# Side-chain swaps in a minibinder for dTTP/UTP pyrophosphatase

The starting design is a 70-residue minibinder that lays two helices against a largely loop-lined surface of its target, dTTP/UTP pyrophosphatase.

Target sequence: MTTSEPQRPNKRQQLDERQQLDENQQLDENQQLDENQQSDETQPTSAPAATLVLASASPRRQELIAKLGLPVIIRPSDADENTPPDWSPATIVEELSLRKARAVAEATDRSELAGGAPLAIVVGSDTIVALAGEAMGKPKDESDAEAMLSRLQGRSHEVYTGVTLLDPGTGRAVTRHQVTKVRMKTLSPEQIRRYVATGEPMDKAGAYGIQGGGALLVESIEGDFYGVMGLPVSLVAGMLESFDIVLP

Starting binder: SERERAIAEVRYAIRELRRLLRRLIKEWQKGQDPDVLEEIEKVYAVLRILYEYLERLARSGGSSAARDFQ

Folding the sequences together gives this model.
Amino acid sequence: MTTSEPQRPNKRQQLDERQQLDENQQLDENQQLDENQQSDETQPTSAPAATLVLASASPRRQELIAKLGLPVIIRPSDADENTPPDWSPATIVEELSLRKARAVAEATDRSELAGGAPLAIVVGSDTIVALAGEAMGKPKDESDAEAMLSRLQGRSHEVYTGVTLLDPGTGRAVTRHQVTKVRMKTLSPEQIRRYVATGEPMDKAGAYGIQGGGALLVESIEGDFYGVMGLPVSLVAGMLESFDIVLP
Amino acid sequence: SERERAIAEVRYAIRELRRLLRRLIKEWQKGQDPDVLEEIEKVYAVLRILYEYLERLARSGGSSAARDFQ
Repeated sequence: MTTSEPQRPNKRQQLDERQQLDENQQLDENQQLDENQQSDETQPTSAPAATLVLASASPRRQELIAKLGLPVIIRPSDADENTPPDWSPATIVEELSLRKARAVAEATDRSELAGGAPLAIVVGSDTIVALAGEAMGKPKDESDAEAMLSRLQGRSHEVYTGVTLLDPGTGRAVTRHQVTKVRMKTLSPEQIRRYVATGEPMDKAGAYGIQGGGALLVESIEGDFYGVMGLPVSLVAGMLESFDIVLP
Repeated sequence: SERERAIAEVRYAIRELRRLLRRLIKEWQKGQDPDVLEEIEKVYAVLRILYEYLERLARSGGSSAARDFQ
């Protein structure tokens, strides 16, 4: 039996040491007995062509980009996010996604970003909520969060996510955006106050997060759920084809 | 014009180098040869110069900016 000695994935360095011994004990169909003697014989026939460099500190984007199956390194961007007030939501997310990717590309040599792969592709992204074409940012305080949710409840709004893929070796960039429509349930003022009291709204555009407790607020979506979370990975996979990377 | 011809020549060189880059990447994937990776870095160094030059040509004439997705 696995003595899984309590091994839950506590992060310290215990995770690293456990990797090495984890996978030796499922004794069923794996039949690893004979594989042990031949596993190192293969030649590398599918080495990944690129390292993805995520220009974001967002844990949700980190989780999402891993779904692409390429090596990932994280380089948070400190780009300026001020935008002219007359920009449309689409322009905002495209321009900010580009700024974030450029900031990372300018700060570090391409060969370091590539990490031994022939390509490095910097991924920048930005997400905003728009109601009737007007962008909504993060709430300033709980009163602002309640006001935002009062405007959103019972209506549809749009989530815009911009994505830039940038090759730091040349500066070549491809930028797109995606729009997902989200319909929020009708909510009473008391329901809004209870949600805001959880604290979840305070670091999210539009004062809600669809993955957490905000899932209870959403009636339906039309579009890409992952785009609402912050990175439309299917769109990213298609954009990688401009760099001759075809996934899966 | 002379400027338009220069732009066309730079774009042609970029396309040829991107074609070479694609071949080198496929070769690297087969054997992960460090010499191939070094050649890839040399191609990138040249591409960087060409893209910078294309930007200067576009800025001086007011024509559309050099675009990597054309």

On binder helix 1, I25 and W28 cover target P118, and R22 forms a salt bridge with target D244. On helix 2, L37 also meets target P118, E41 pairs with target R110, and Y44 lies across target L119, G169 and T170 while hydrogen-bonding to D167. All structures and outcomes here are computed predictions, untested by experiment.

## Y44E, L47I and D68G

Versus the running best, here the starting design, this candidate is predicted to bind far worse. It has no reliable placement. Glutamate replaces the ring of Y44 with a negative charge near target D167, a plausible clash. However, L47 beside target T170 and the noncontacting D68 also change, so the cause is uncertain.

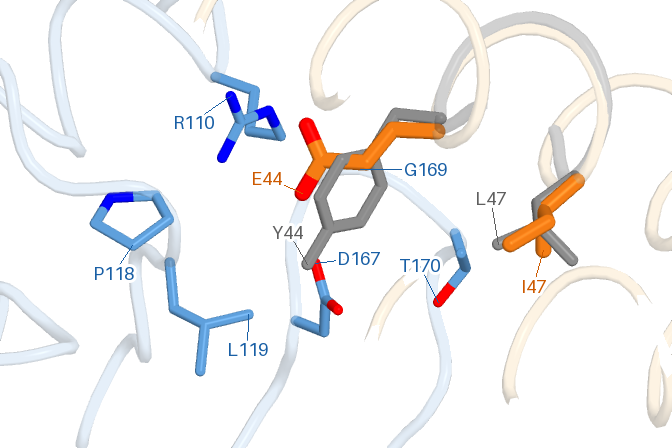
Y44E and L47I overlaid on the earlier pose near target R110, D167 and T170, with old side chains gray, new ones orange and target residues blue. These views use one predicted model apiece and draw its polar contacts as dashes; some don't hold up in repeat predictions, and the text doesn't count them.

## L37M

Given L37M, the candidate is expected to surpass the running best in binding. Both side chains rest against target P118 from helix 2. Unbranched, flexible methionine may fit the proline ring more closely as the binder resettles. L37M is carried forward.

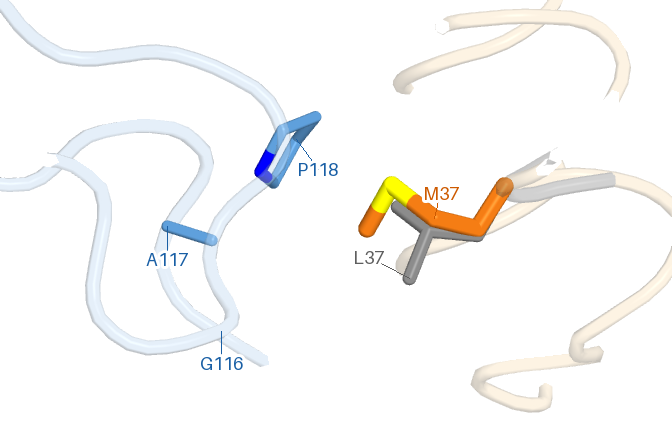
L37M beside target A117 and P118, with the old binder overlaid on the new pose.

## R18K, L21Y and K26S

Once these helix 1 swaps are in the sequence, predicted affinity is much lower. Binder R18 had bonded to target D244 and the S242 backbone, while L21 grazed target L119 and K26 grazed target E35. The candidate finds no dependable pose, and this comparison cannot separate the swaps.

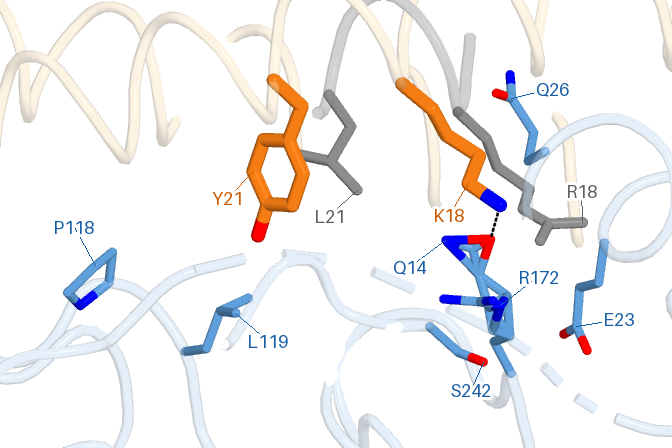
R18K and L21Y with target L119, R172 and S242.

## R18K

Versus the running best, R18K alone binds far worse in the model. Again, no placement is convincing. Lysine keeps the charge, but arginine's broad guanidinium group is probably better at reaching both target D244 and the S242 backbone. This swap could account for the previous result by itself.

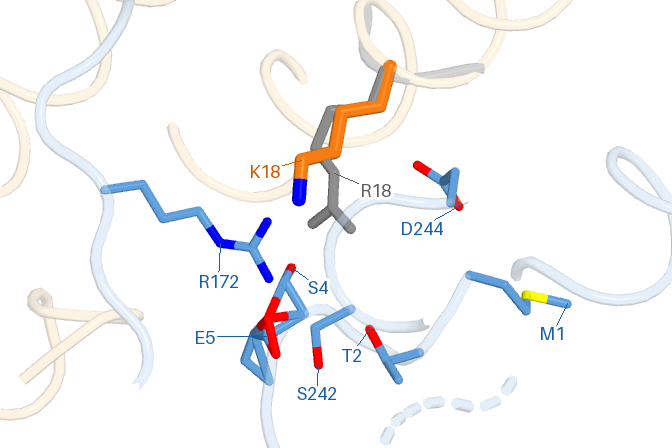
R18K overlaid on the earlier pose near target R172, S242 and D244.

## Q32F

Given Q32F, predicted binding falls far short of the running best. Q32, in the loop between the binder's helices, leans on target A47. A bulky, nonpolar ring may suit this edge poorly, though no trustworthy pose emerges to show why.

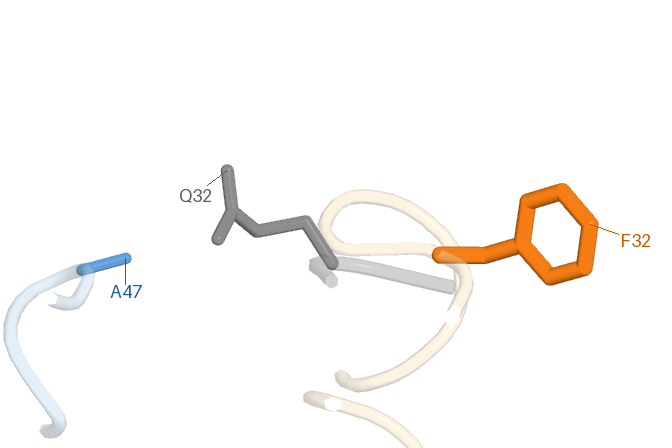
Q32F overlaid on the earlier pose beside target A47.

## E27D and Y51H

With E27D and Y51H in place, computed affinity drops sharply. The binder's position becomes uncertain. E27 had no lasting target contact, whereas Y51 lay against target T170 and R172. Smaller histidine may cover that pair less well, but it is not tested alone.

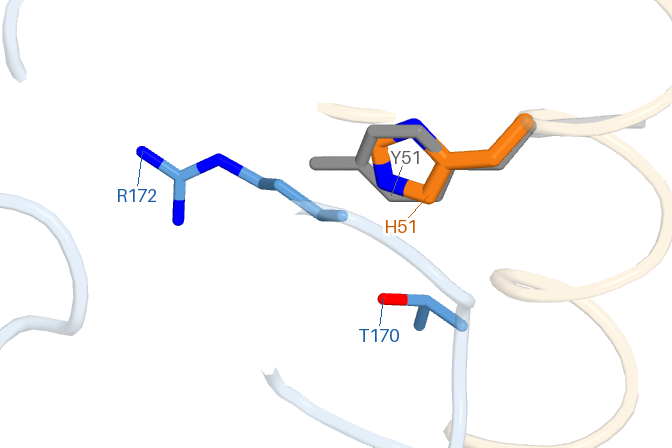
Y51H overlaid on the earlier pose near target T170 and R172.

## E27K

Versus the running best, E27K is predicted to bind about equally well. Neither side chain at this helix 1 position engages the target steadily, which may explain why charge reversal is tolerated. The binder moves, and its Y44 loses touch with target R110.

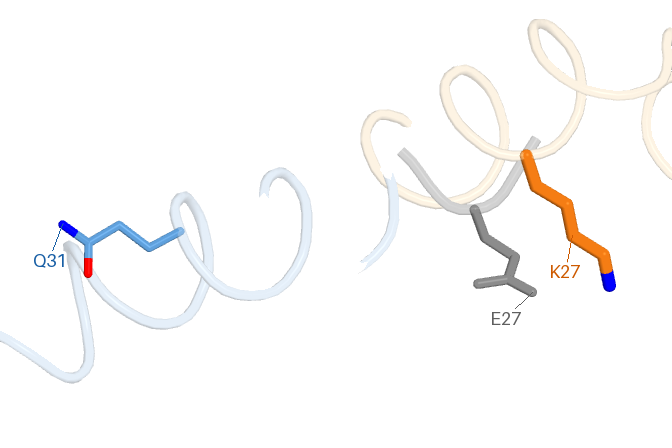
E27K with target Q31.

## R19Q

Given R19Q, the candidate is expected to roughly equal the running best in binding. The pose adjusts, but neither residue at this helix 1 site holds the target, so the charge appears dispensable.

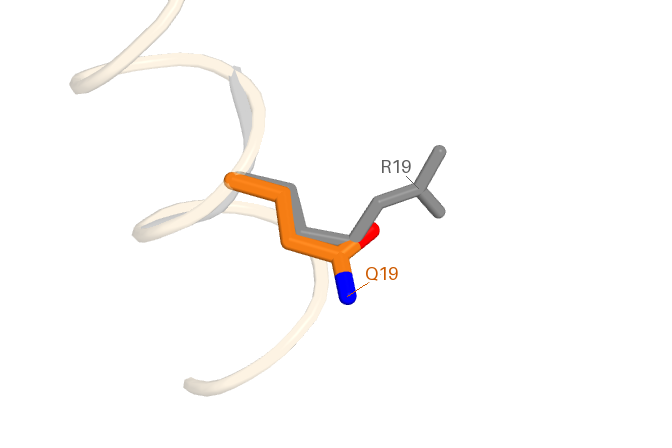
R19Q, with the old binder overlaid on the new pose and no target residue close enough to draw.

## E16D, R23Q and K26L

Once these swaps are made, predicted affinity is essentially unchanged. Binder positions 16 and 23 stay clear of the target, and L26 gives up lysine's glancing contact with target E35. These helix 1 side chains seem to contribute little.

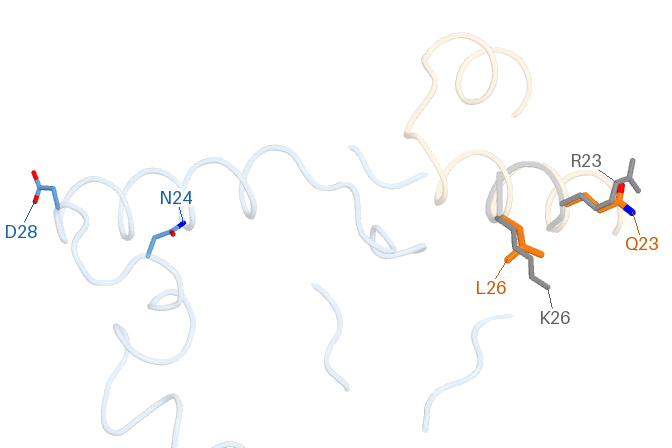
K26L and R23Q with target N24 and D28.

## L21R and E41D

Versus the running best, this pair is predicted to bind better. Where binder L21 only brushed target L119, R21 lies against it and forms salt bridges with target D167 and D244. Arginine suits such a site, with a hydrocarbon stem and a positive tip. The shorter D41 keeps the bridge to target R110.

As the binder moves, its R48 gains contact with target T170 and a hydrogen bond to the P168 backbone, while its Q29 leaves target A49. R21 is the likelier contributor, but neither swap is isolated. Both are carried forward.

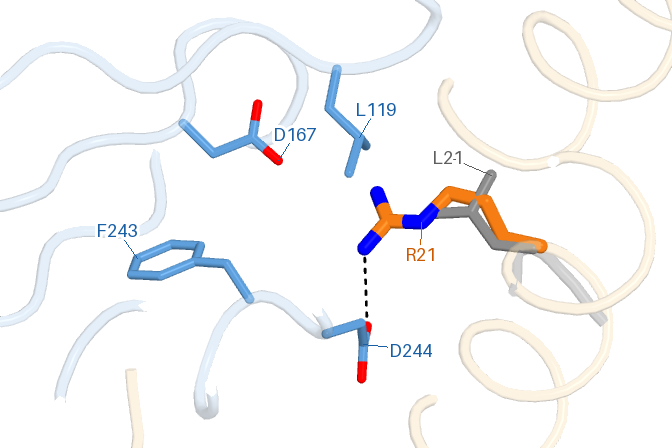
L21R near target L119, D167 and D244, with the old binder overlaid on the new pose.

## R22Y and K26L

Given R22Y and K26L, the candidate is expected to bind less well than the running best. Binder R22 had a salt bridge with target D244, which neutral tyrosine only skims. Position 26 makes no steady contact, and K26L was tolerated earlier, so the lost charge pair is the probable cause.

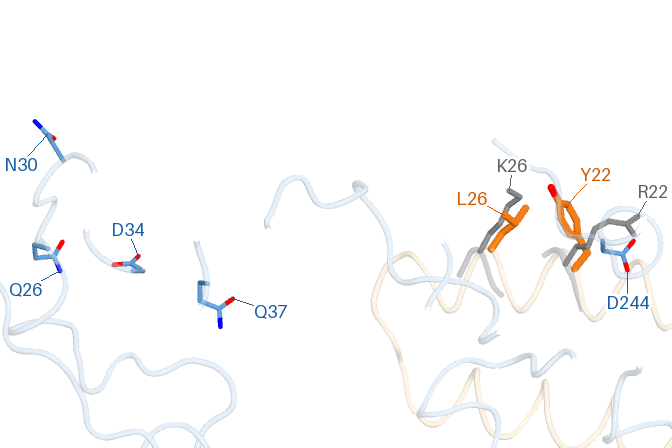
R22Y and K26L with target residues including D244.

## E16M and M37V

With E16M and M37V in the sequence, modelled affinity is far lower. Binder position 16 remains out of contact, but V37 loses methionine's hold on target P118. Valine is probably too short to span a gap that leucine and methionine both cross, although the swap is not tested alone.

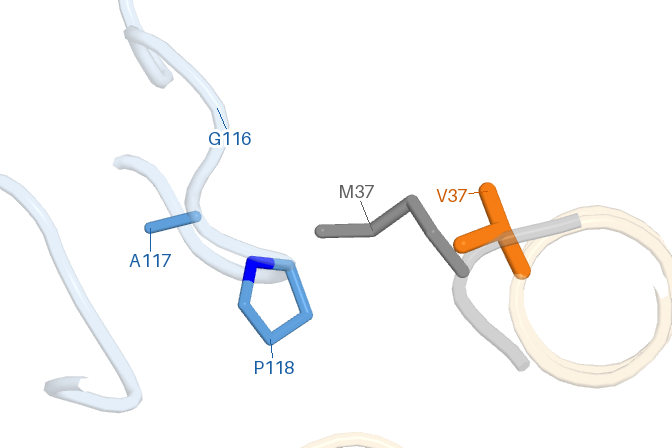
M37V near target G116, A117 and P118.

## F69I

Versus the running best, F69I binds about equally well in the prediction. The binder's tail loses a faint contact with target R172, and its R48 loses a hydrogen bond to the target G169 backbone. Neither appears decisive here.

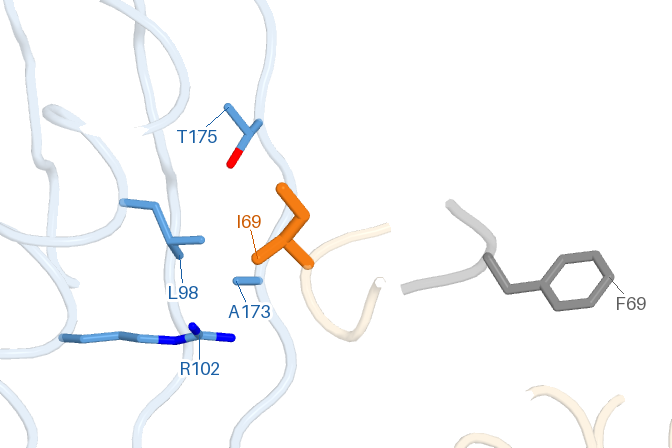
F69I near target L98, R102 and T175, with the old binder overlaid on the new pose.

## A66H

Given A66H, expected binding roughly matches the running best. Neither alanine nor histidine at this tail position stays in touch with the target, so the added ring seems to have nothing to grip.

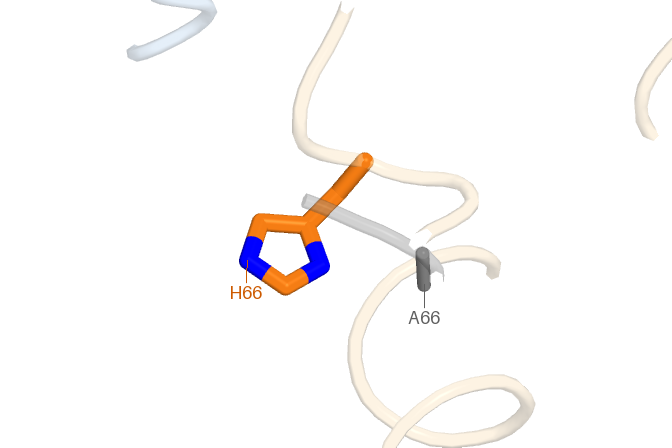
A66H, with no target residue close enough to draw.

## R11E, I25V and Y44R

Once these swaps are in, predicted affinity stays about level. Binder position 11 remains uninvolved. V25 keeps target A49 and P118 but loses L119, as does binder R21. R44 trades tyrosine's broad coverage and hydrogen bond to target D167 for a bond to the P118 backbone, keeping G169 and placing positive charge near R110.

Binder L47 gains contact with target T170, and Y51 hydrogen-bonds to target R172. Gains may offset losses, and the ring at position 44 appears replaceable.

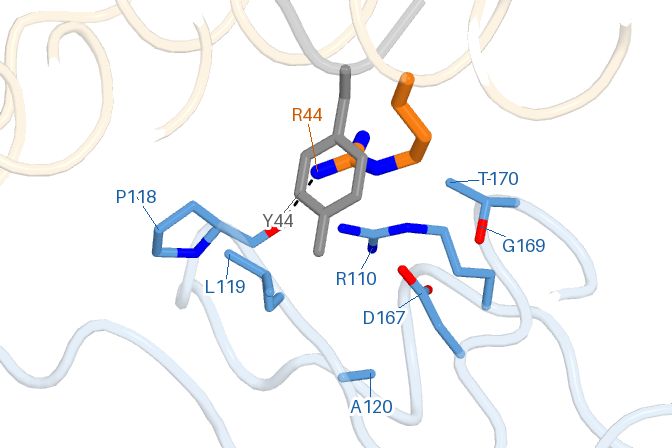
Y44R among target R110, P118, D167 and G169.

## E16K, Y44T and Y53R

Versus the running best, this candidate is predicted to bind better. Binder positions 16 and 53 make no steady target contact before or after. Small T44 retains only target G169 among tyrosine's partners. Binder Q29 regains target A49 and L47 settles against target T170, while R21 loses target L119 and D244.

A smaller residue may let the helices seat differently, or the added positive charge may help, but the contacts do not clearly explain the gain. All three swaps are carried forward.

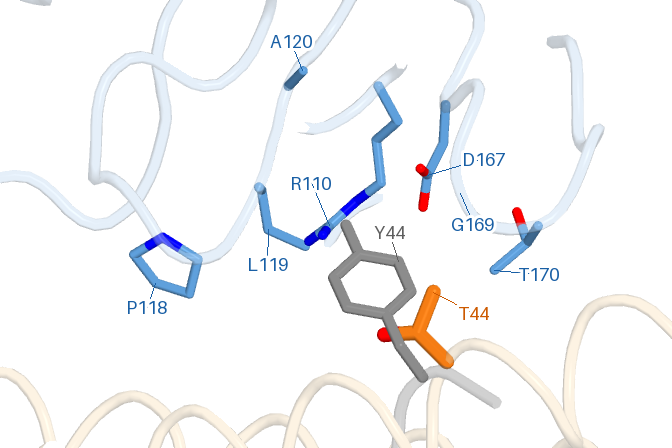
Y44T among target R110, D167, G169 and T170.

## I25V and A66H

Given I25V and A66H, the candidate is expected to bind about as well as the running best. Shorter V25 again keeps target A49 and P118 and releases L119, which binder R21 now reaches, perhaps compensating. H66 stays uninvolved, and neither swap is kept.

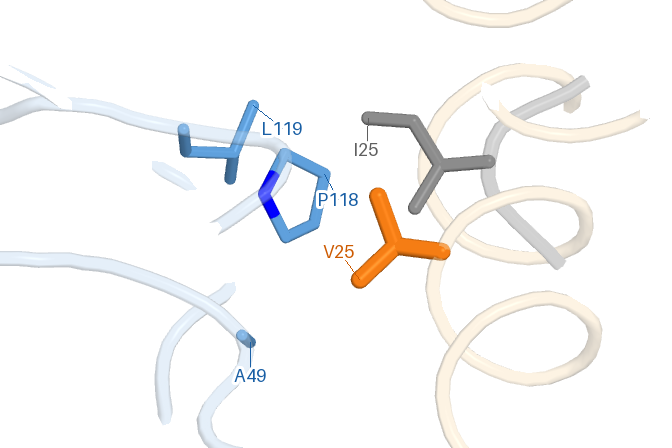
I25V beside target A49, P118 and L119.

## The resulting design

The overall best carries E16K, L21R, L37M, E41D, Y44T and Y53R. It is predicted to bind far better than the start, with a confidently modelled interface.

Final binder: SERERAIAEVRYAIRKLRRLRRRLIKEWQKGQDPDVMEEIDKVTAVLRILYERLERLARSGGSSAARDFQ

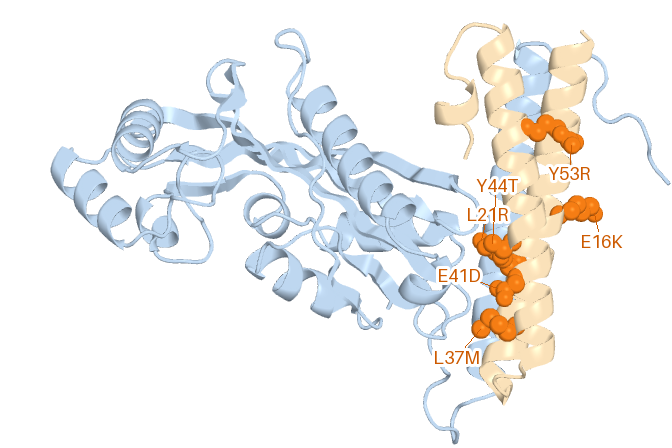
The final complex, with the target pale blue, the binder pale orange and changed side chains as orange spheres.

## What this target wants

The predictions favor arginines at binder positions 18, 21 and 22, facing target D244 and D167, and an acid at 41 opposite target R110. Around target P118 they favor nonpolar cover from binder I25, W28, M37 and I40. Valine seems adequate at 25 but too short at 37.

Along the target loop from P168 to T170, the favored design uses binder T44, L47, R48 and Y51, with R48 hydrogen-bonding to the backbone. Position 44 need not be aromatic. Binder Q29 and Q32 hold the edge at target A47.

The clearest swaps to avoid are R18K and Q32F. R22Y, M37V, Y44E and Y51H are also suspect, though each is seen only alongside other changes.